# Design review of a nanobody against an SRPBCC family protein

The target was an SRPBCC family protein from Actinomycetota, possibly a single domain of it.

Target sequence: MGSIRRSQHIKCTPEKAWEIIGDPSRLHEWFPIVSCRVEGAKRWIHLANGLVFEEDIVLVDNSMRRFQYTIVNNPIVTQHLGTVDVIDDGRGECIAIYSTDMKPNVLALGIGAAANHGLTKVKKILEGTL

Starting nanobody, numbered sequentially along the chain: QVQLVESGGALVQPGGSLRLSCAASGRLSEFFIVRWYRQAPGKEREWVAYIFFIGNVPLYEDSVKGRFTISRDDARNTVYLQMNSLKPEDTAVYYCAASNVFSFAAPQYWGQGTQVTVSS

Folding the sequences together gives this model.
């Protein structure tokens, strides 16, 4: 089981950050993907390399500000849970955390790199520096 | 910088066979996925086959299943596409493309293509 966690401190309220990060349909605005489509509890992620990941949306908890999803119907991913959190830092700002637990282990490194890029981009969007 | 060079394209009769090669200038072990695409005149580029290097898992587009086989030779830094029972509709420029695990969401590295023509 590969396990990764990436985080970013964001100089905005947790509520403001959650408007983007907590919306499964807005992933393409900040994550390095071409597009995404949400239908009910399913999401399809289109990557620049032409791959499509099919995902089940497992949890959207607006009070805790946690979003979870899992990759399904995939030829090489045998276990997966993705978790995105927006945590109130107690000082009017927030910490966004993107984590993945999966097999195969090495793909978690690829998702970790994408999460770093995505969290950096969403920080810039939310802080008004993009 | 990784460079990809396709070779092996030719004119063949229907029912014939052909093996395409995709040679990489870098180490194949750095790739996550290698794919073959094709583009017929006036058509959009379409995927044909790909291989995930983790677990050596091949996938094929429905129209080529059972006829095409993708494989790799790490010692030669080369991925192959064996094409059997070729049909006129397989006529296209064939391209290979690759990406590594750290950039799987980024644009792929592409070759220049090799022409396959299936005609009687």
């Amino acid at each position: 089981m590969g396990s990764i966690r990436r985080s970013q401190h964001i100089k905005c309220t947790p509520e403001k950050a959650w408007e983007i990060i907590g919306d499964p349909s807005r992933l393409h605005e900040w994550f390095p993907i071409v597009s995404c489509r949400v239908e009910g509890a399913k999401r399809w992620i289109h990557l620049a390399n032409g791959l499509v990941f099919e995902e089940d949306i497992v949890l959207v908890d607006n009070s805790m500000r946690r979003f979870q999803y899992t990759i399904v119907n995939n030829p090489i991913v045998t276990q997966h849970l993705g978790t995105v959190d927006v945590i109130d830092d107690g000082r009017g700002e927030c910490i966004a955390i993107y984590s993945t637990d999966m097999k195969p282990n090495v793909l978690a490194l690829g998702i970790g790199a994408a999460a770093n890029h995505g969290l950096t981009k969403v920080k810039k969007i939310l802080e008004g520096t993009l | 910088q990784v460079q990809l060079v396709e070779s092996g394209g030719a004119l063949v009769q229907p029912g014939g066979s052909l093996r395409l090669s995709c040679a990489a200038s870098g180490r194949l072990s750095e790739f996550f996925i290698v794919r073959w695409y094709r583009q017929a005149p006036g058509k959009e580029r379409e995927w044909v086959a790909y291989i995930f290097f983790i677990g050596n898992v091949p996938l094929y587009e429905d129209s080529v299943k059972g006829r095409f086989t993708i494989s790799r030779d790490d010692a030669r830094n080369t991925v192959y596409l064996q094409m059997n029972s070729l049909k006129p509709e397989d006529t296209a420029v064939y391209y290979c493309a690759a990406s590594n695990v750290f950039s799987f969401a980024a644009p792929q590295y592409w070759g220049q293509g090799t022409q396959v023509t299936v005609s009687s």

All structures and binding effects were computed from predicted complexes, and none was measured.

## CDR2 and CDR3 at the target's loops and helix

Candidate 1 made the changes Phe52Tyr and Val101Leu. In CDR2, Phe52 had rested on target Leu51, Pro75 and Ile76; in CDR3, Val101 had touched target Val106. It was superior to the start by the score and became the current lead. Tyr52 kept target Pro75 and Ile76, Leu101 kept target Val106, and binder Ser99 gained a hydrogen bond to target Asn49 as binder Tyr37 lost its own. A small reseating may have helped, but neither change was isolated.

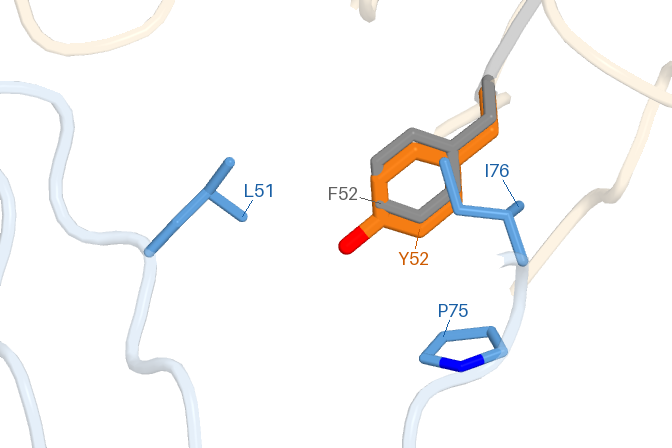
Phe52Tyr, with the old side chain in gray, the new in orange, and target Leu51, Pro75 and Ile76 in blue. Each close-up shows one of several predicted models, with close polar atoms joined by dashes; only those that persist from model to model count as bonds in the text.

Candidate 2 paired Tyr52Leu with Phe104Trp. Tyr52 had covered target Pro75 and Ile76, while Phe104 had sat among target Leu47, Phe53, Leu107, Gly110 and Ile111. The pair was far inferior by the score. No reliable complex was predicted; tryptophan may have been too large for that hydrophobic pocket, or leucine a poor substitute for a flat ring.

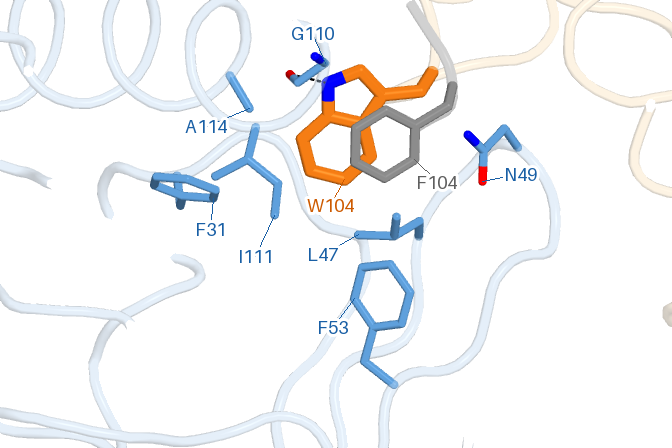
Phe104Trp with target Leu47, Phe53, Gly110 and Ile111.

Candidate 3 combined Ser103Asp, Ala106Gly, Pro107Leu and Gln108Pro. Ser103 had lacked a stable partner, Ala106 had grazed target Ala48 and Asn49, and Pro107 and Gln108 had touched those residues respectively. By the score it was level with the current lead, which was retained. The new residues made much the same contacts, suggesting some tolerance at these positions.

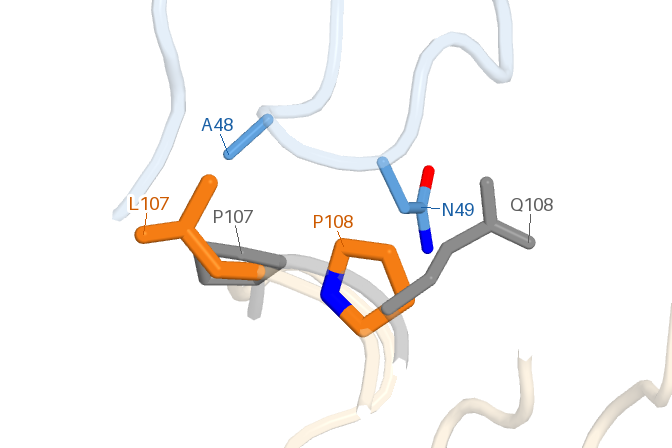
Gln108Pro and Pro107Leu beside target Ala48 and Asn49.

Candidate 4 carried Tyr52Phe, Ile54Leu, Leu101Tyr and Phe104Gln. Tyr52 had met target Pro75 and Ile76, Ile54 target Pro104 and Val106, and Leu101 target Val106; Phe104 had filled its pocket. It proved far inferior by the score and could not be placed with confidence. Polar glutamine in a nonpolar pocket was a plausible cause, though the other changes may have contributed.

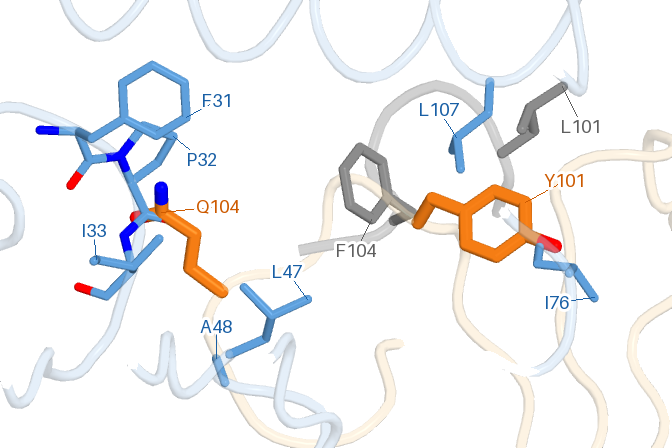
Phe104Gln and Leu101Tyr laid onto the earlier pose, with target Pro32, Leu47, Ile76 and Leu107.

Candidate 5 introduced Ile54Leu, Ser99Ala, Leu101Phe and Gln108Pro. Ile54 and Leu101 had shared target Val106, while Ser99 had hydrogen-bonded to target Asn49 and Gln108 had leaned on it. The result was inferior by the score. Phe101 reached target Phe53, Leu107 and Gly110, and binder Phe104 lost target Gly110, Ile111 and its backbone bond to Asn49. The new ring probably competed with Phe104 for space.

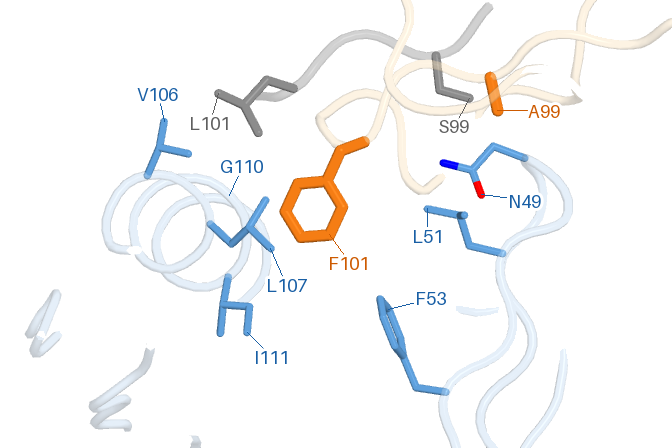
Leu101Phe and Ser99Ala with target Asn49, Phe53, Leu107 and Gly110.

Candidate 6 joined Leu101Ala to Ala106Asn. Leu101 had lain against target Val106, and Ala106 had only brushed target Ala48 and Asn49. By the score this was far inferior. No dependable pose emerged, so the loss of nonpolar bulk at binder position 101 remained only a possible explanation.

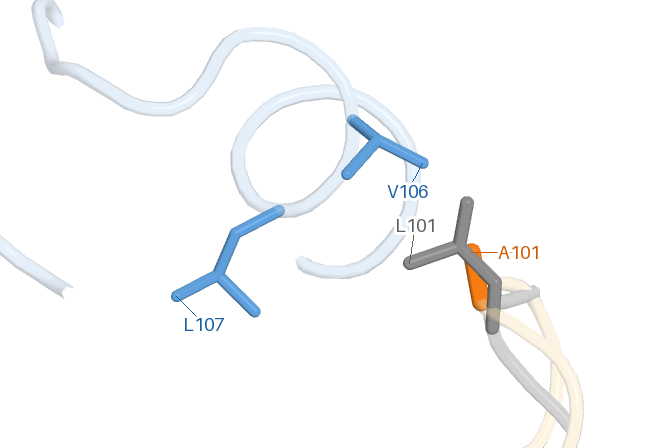
Leu101Ala near target Val106 and Leu107.

Candidate 7 altered CDR2 with Ile54Pro and Val57Asn. Ile54 had contacted target Pro104 and Val106, and Val57 target Ile76. It was far inferior by the score, and its placement was uncertain. Proline may have distorted the loop, while asparagine would have offered an amide to a hydrophobic surface.

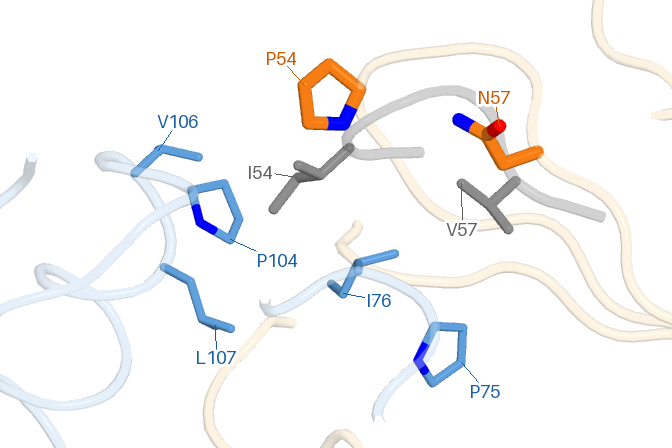
Ile54Pro and Val57Asn laid onto the earlier pose, with target Ile76, Pro104 and Val106.

## CDR1 and CDR3 around target Asn49 and Leu107

Candidate 8 made Arg35Leu and Leu101Tyr. Arg35, in CDR1, had hydrogen-bonded to the backbone of target Asn49 and touched target Leu51; Leu101 had met target Val106. This candidate was inferior by the score. The pose shifted, bringing binder framework residues Tyr37 and Trp47 into contact, while Leu35 scarcely reached target Asn49 and Tyr101 found no lasting partner. Leucine's inability to replace arginine's hydrogen bond probably contributed.

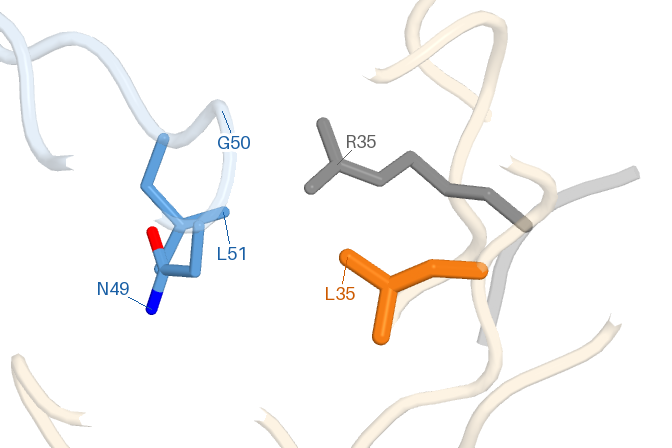
Arg35Leu beside target Asn49, Gly50 and Leu51.

Candidate 9 combined Leu101Val, Phe102Ile, Ala105Val and Gln108Pro. The old residues had touched target Val106, Leu109, Leu47 and Asn49 respectively, and Ala105 had also formed a backbone bond with target Ala48. Superior by the score, it became the current lead. Val101 now met target Leu51 and Leu107 and bonded through its backbone to target Asn49. Ile102 also reached target Leu107, Val105 met target Pro32, and Pro108 stayed on target Asn49. Compact branched side chains may have seated CDR3 more snugly, although no single change could be credited.

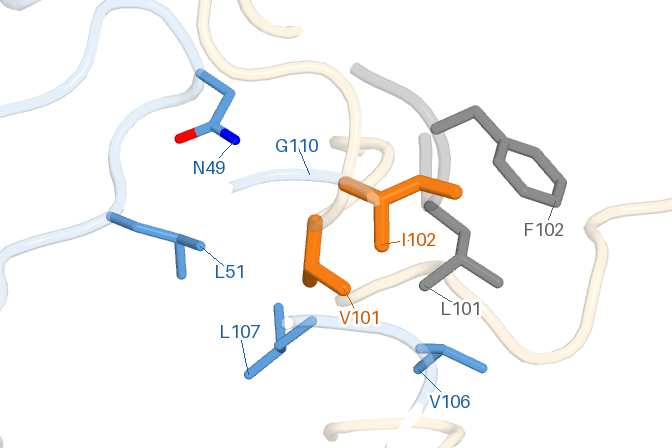
Leu101Val and Phe102Ile, with the old binder laid onto the new pose beside target Asn49, Leu51 and Leu107.

Candidate 10 applied Val101Leu and Phe104Glu. Val101 had bridged target Leu51 and Leu107, and Phe104 had nestled among target Leu47, Phe53, Gly110, Ile111 and Ala114. The outcome was far inferior by the score, with no trustworthy pose. Since an earlier lead had accommodated Leu101, the cost of burying a charged glutamate was the likelier cause.

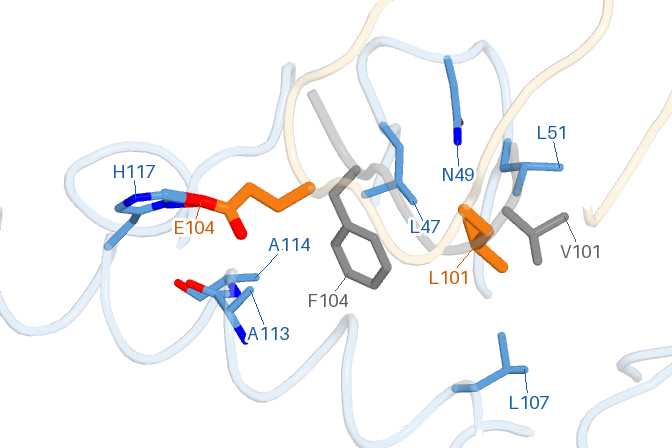
Phe104Glu and Val101Leu with target Leu47, Leu51, Leu107 and Ala114.

Candidate 11 brought together Phe31Leu, Arg35Tyr, Leu59Val and Asn100Leu. Phe31 had touched target Val106 and Leu59 target Pro75; Arg35 had bonded to the backbone of target Gly50, and the Asn100 backbone to target Asn49. By the score it was far inferior, and the prediction did not settle on a complex. Losing arginine's long hydrogen-bond donor may have mattered, as in candidate 8.

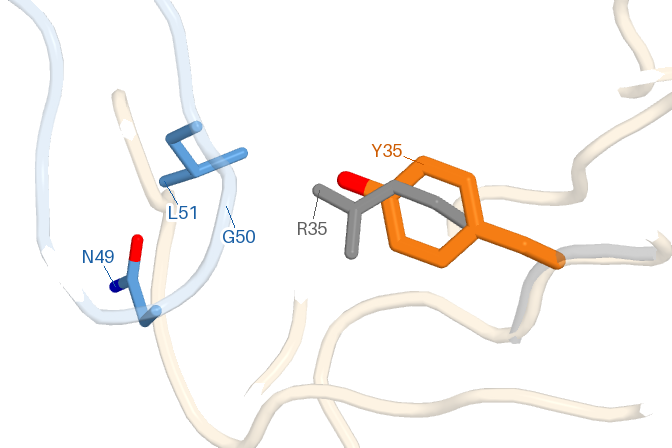
Arg35Tyr laid onto the earlier pose, with target Asn49, Gly50 and Leu51.

Candidate 12 paired Ile102Asn with Pro107Met. Ile102 had pressed on target Leu107, whereas Pro107 had skimmed target Ala48 and Asn49. It came out inferior by the score. Met107 lay against target Asn49, but Asn102 only grazed the target helix, and binder Val101 also lost target Leu107. Poorer hydrophobic coverage of that leucine was the likely cost.

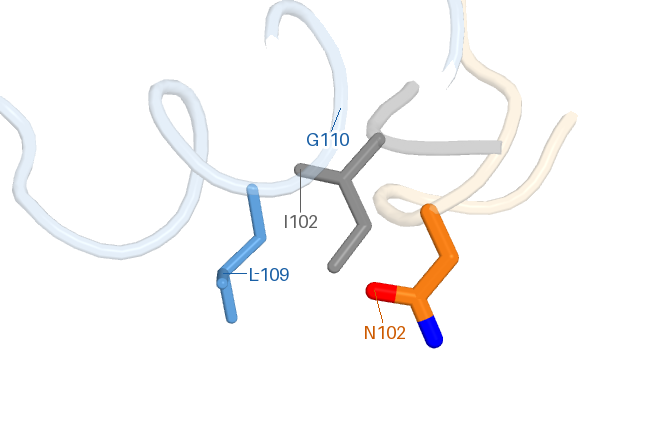
Ile102Asn, with the old binder laid onto the new pose near target Leu109 and Gly110.

## CDR2 over target Pro75 and Ile76

Candidate 13 made Tyr52Met and Val57Thr. Both old residues had touched target Ile76, and Tyr52 had also covered target Pro75. The pair proved far inferior by the score. Met52 reached target Ile76 and Pro104 but left Pro75, and Thr57 held no consistent contact. This patch seemed to prefer an aromatic ring with a wholly nonpolar neighbor, though the effects were not separated.

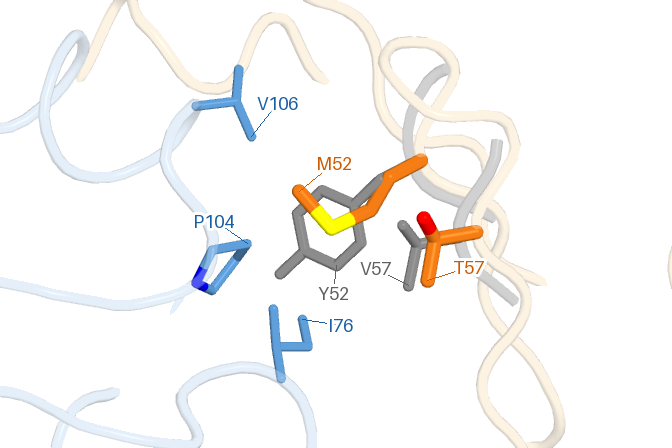
Tyr52Met and Val57Thr, with the old binder laid onto the new pose by target Ile76, Pro104 and Val106.

## CDR3 between the target's strands and helix

Candidate 14 carried Ile102Leu and Phe104Thr. Ile102 had rested on target Leu107, and Phe104 had spanned the pocket from target Leu47 to Ala114. It was inferior by the score. Leu102 touched target Val106 and Leu107. Thr104 kept the backbone bond to target Ala48 but reached only Leu47 of the pocket, so the unfilled space probably explained the decline.

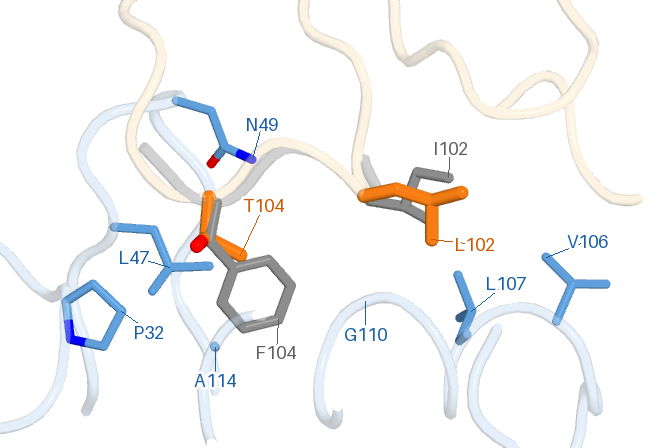
Phe104Thr and Ile102Leu with target Leu47, Val106, Leu107 and Ala114.

Candidate 15 introduced Ser99Ala and Val105Ala. Ser99 had hydrogen-bonded to the backbone of target Asn49, and Val105 had touched target Pro32. By the score it was superior, and it became the current lead. Ala99 still lay against target Asn49, while Ala105 made only glancing contact. Binder Phe104 gained a backbone bond with target Asn49, Ile102 added target Gly110, and Tyr52 added target Leu51. The smaller side chains may together have let the loop settle closer.

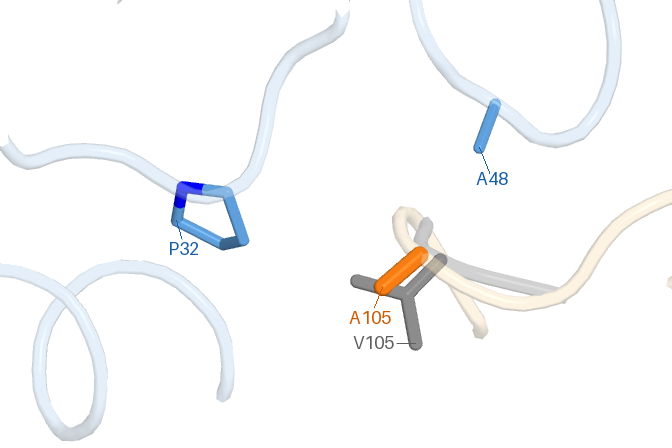
Val105Ala near target Pro32 and Ala48.

Candidate 16 combined Ile33Thr, Val101Thr, Ser103Asp and Phe104Tyr. Ile33 had brushed target Leu51, Val101 had met target Leu51 and Leu107, the Ser103 backbone had bonded to target Asn49, and Phe104 had occupied the pocket. It was far inferior by the score and gave no credible pose. Every change added polarity, and hydroxyls at binder positions 101 and 104 may have been costly to bury.

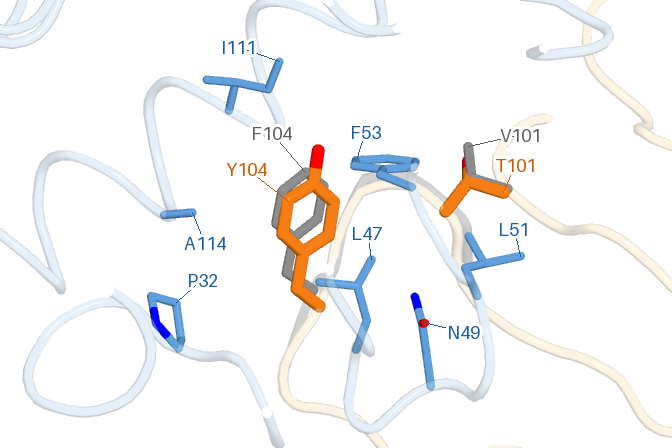
Phe104Tyr and Val101Thr with target Leu47, Leu51, Phe53 and Ile111.

Candidate 17 joined Ile102Gln to Pro107Trp. Ile102 had covered target Leu107 and Gly110, and Pro107 had lightly touched target Ala48 and Asn49. The result was far inferior by the score. Trp107 bonded to the backbone of target Asn49, but Gln102 merely skimmed target Gly110 and Ala113, and binder Arg35 lost target Gly50. Glutamine probably suited the helix poorly, and tryptophan's bulk may have disturbed the neighboring contacts.

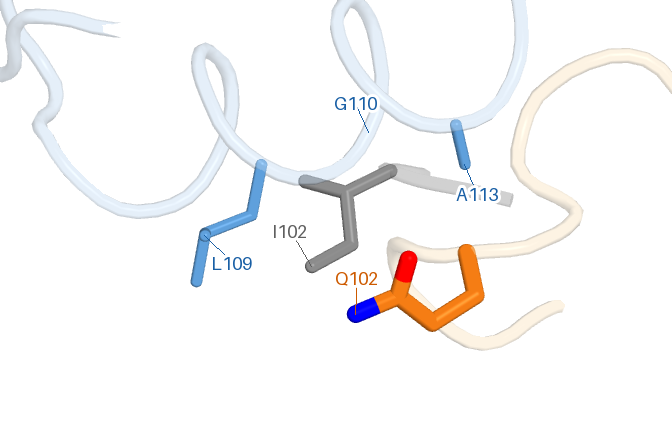
Ile102Gln, with the old binder laid onto the new pose near target Leu109, Gly110 and Ala113.

## The whole interface

Candidate 15 was the best overall and far superior to the start by the score. Its net changes were Phe52Tyr, Ser99Ala, Phe102Ile and Gln108Pro.

Final sequence: QVQLVESGGALVQPGGSLRLSCAASGRLSEFFIVRWYRQAPGKEREWVAYIYFIGNVPLYEDSVKGRFTISRDDARNTVYLQMNSLKPEDTAVYYCAAANVISFAAPPYWGQGTQVTVSS

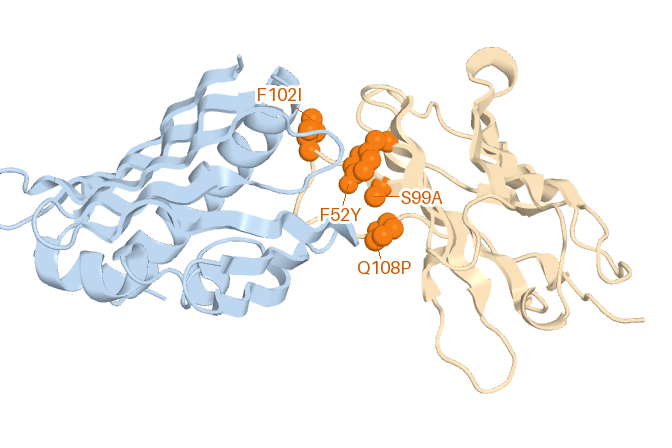
The final complex, with the target in pale blue, the binder in pale orange and side chains that differ from the start as orange spheres.

The predictions favored phenylalanine at binder position 104, in the pocket of target Leu47, Phe53, Gly110, Ile111 and Ala114. Beside it they favored compact nonpolar residues, Val101 and Ile102, on target Leu107. In CDR2 they preferred aromatic Tyr52 with aliphatic Ile54, Val57 and Leu59, together covering target Pro75, Ile76, Pro104 and Val106.

The favored polar contacts centered on target Ala48 to Gly50, held by binder Arg35 and the CDR3 backbone, with small alanines at binder positions 99 and 105.

The predictions disfavored candidates that replaced binder Phe104 or Arg35, put an aromatic ring or alanine at position 101, or placed polar side chains at 57, 101 or 102. Because changes always came in groups, each of these preferences remained an inference.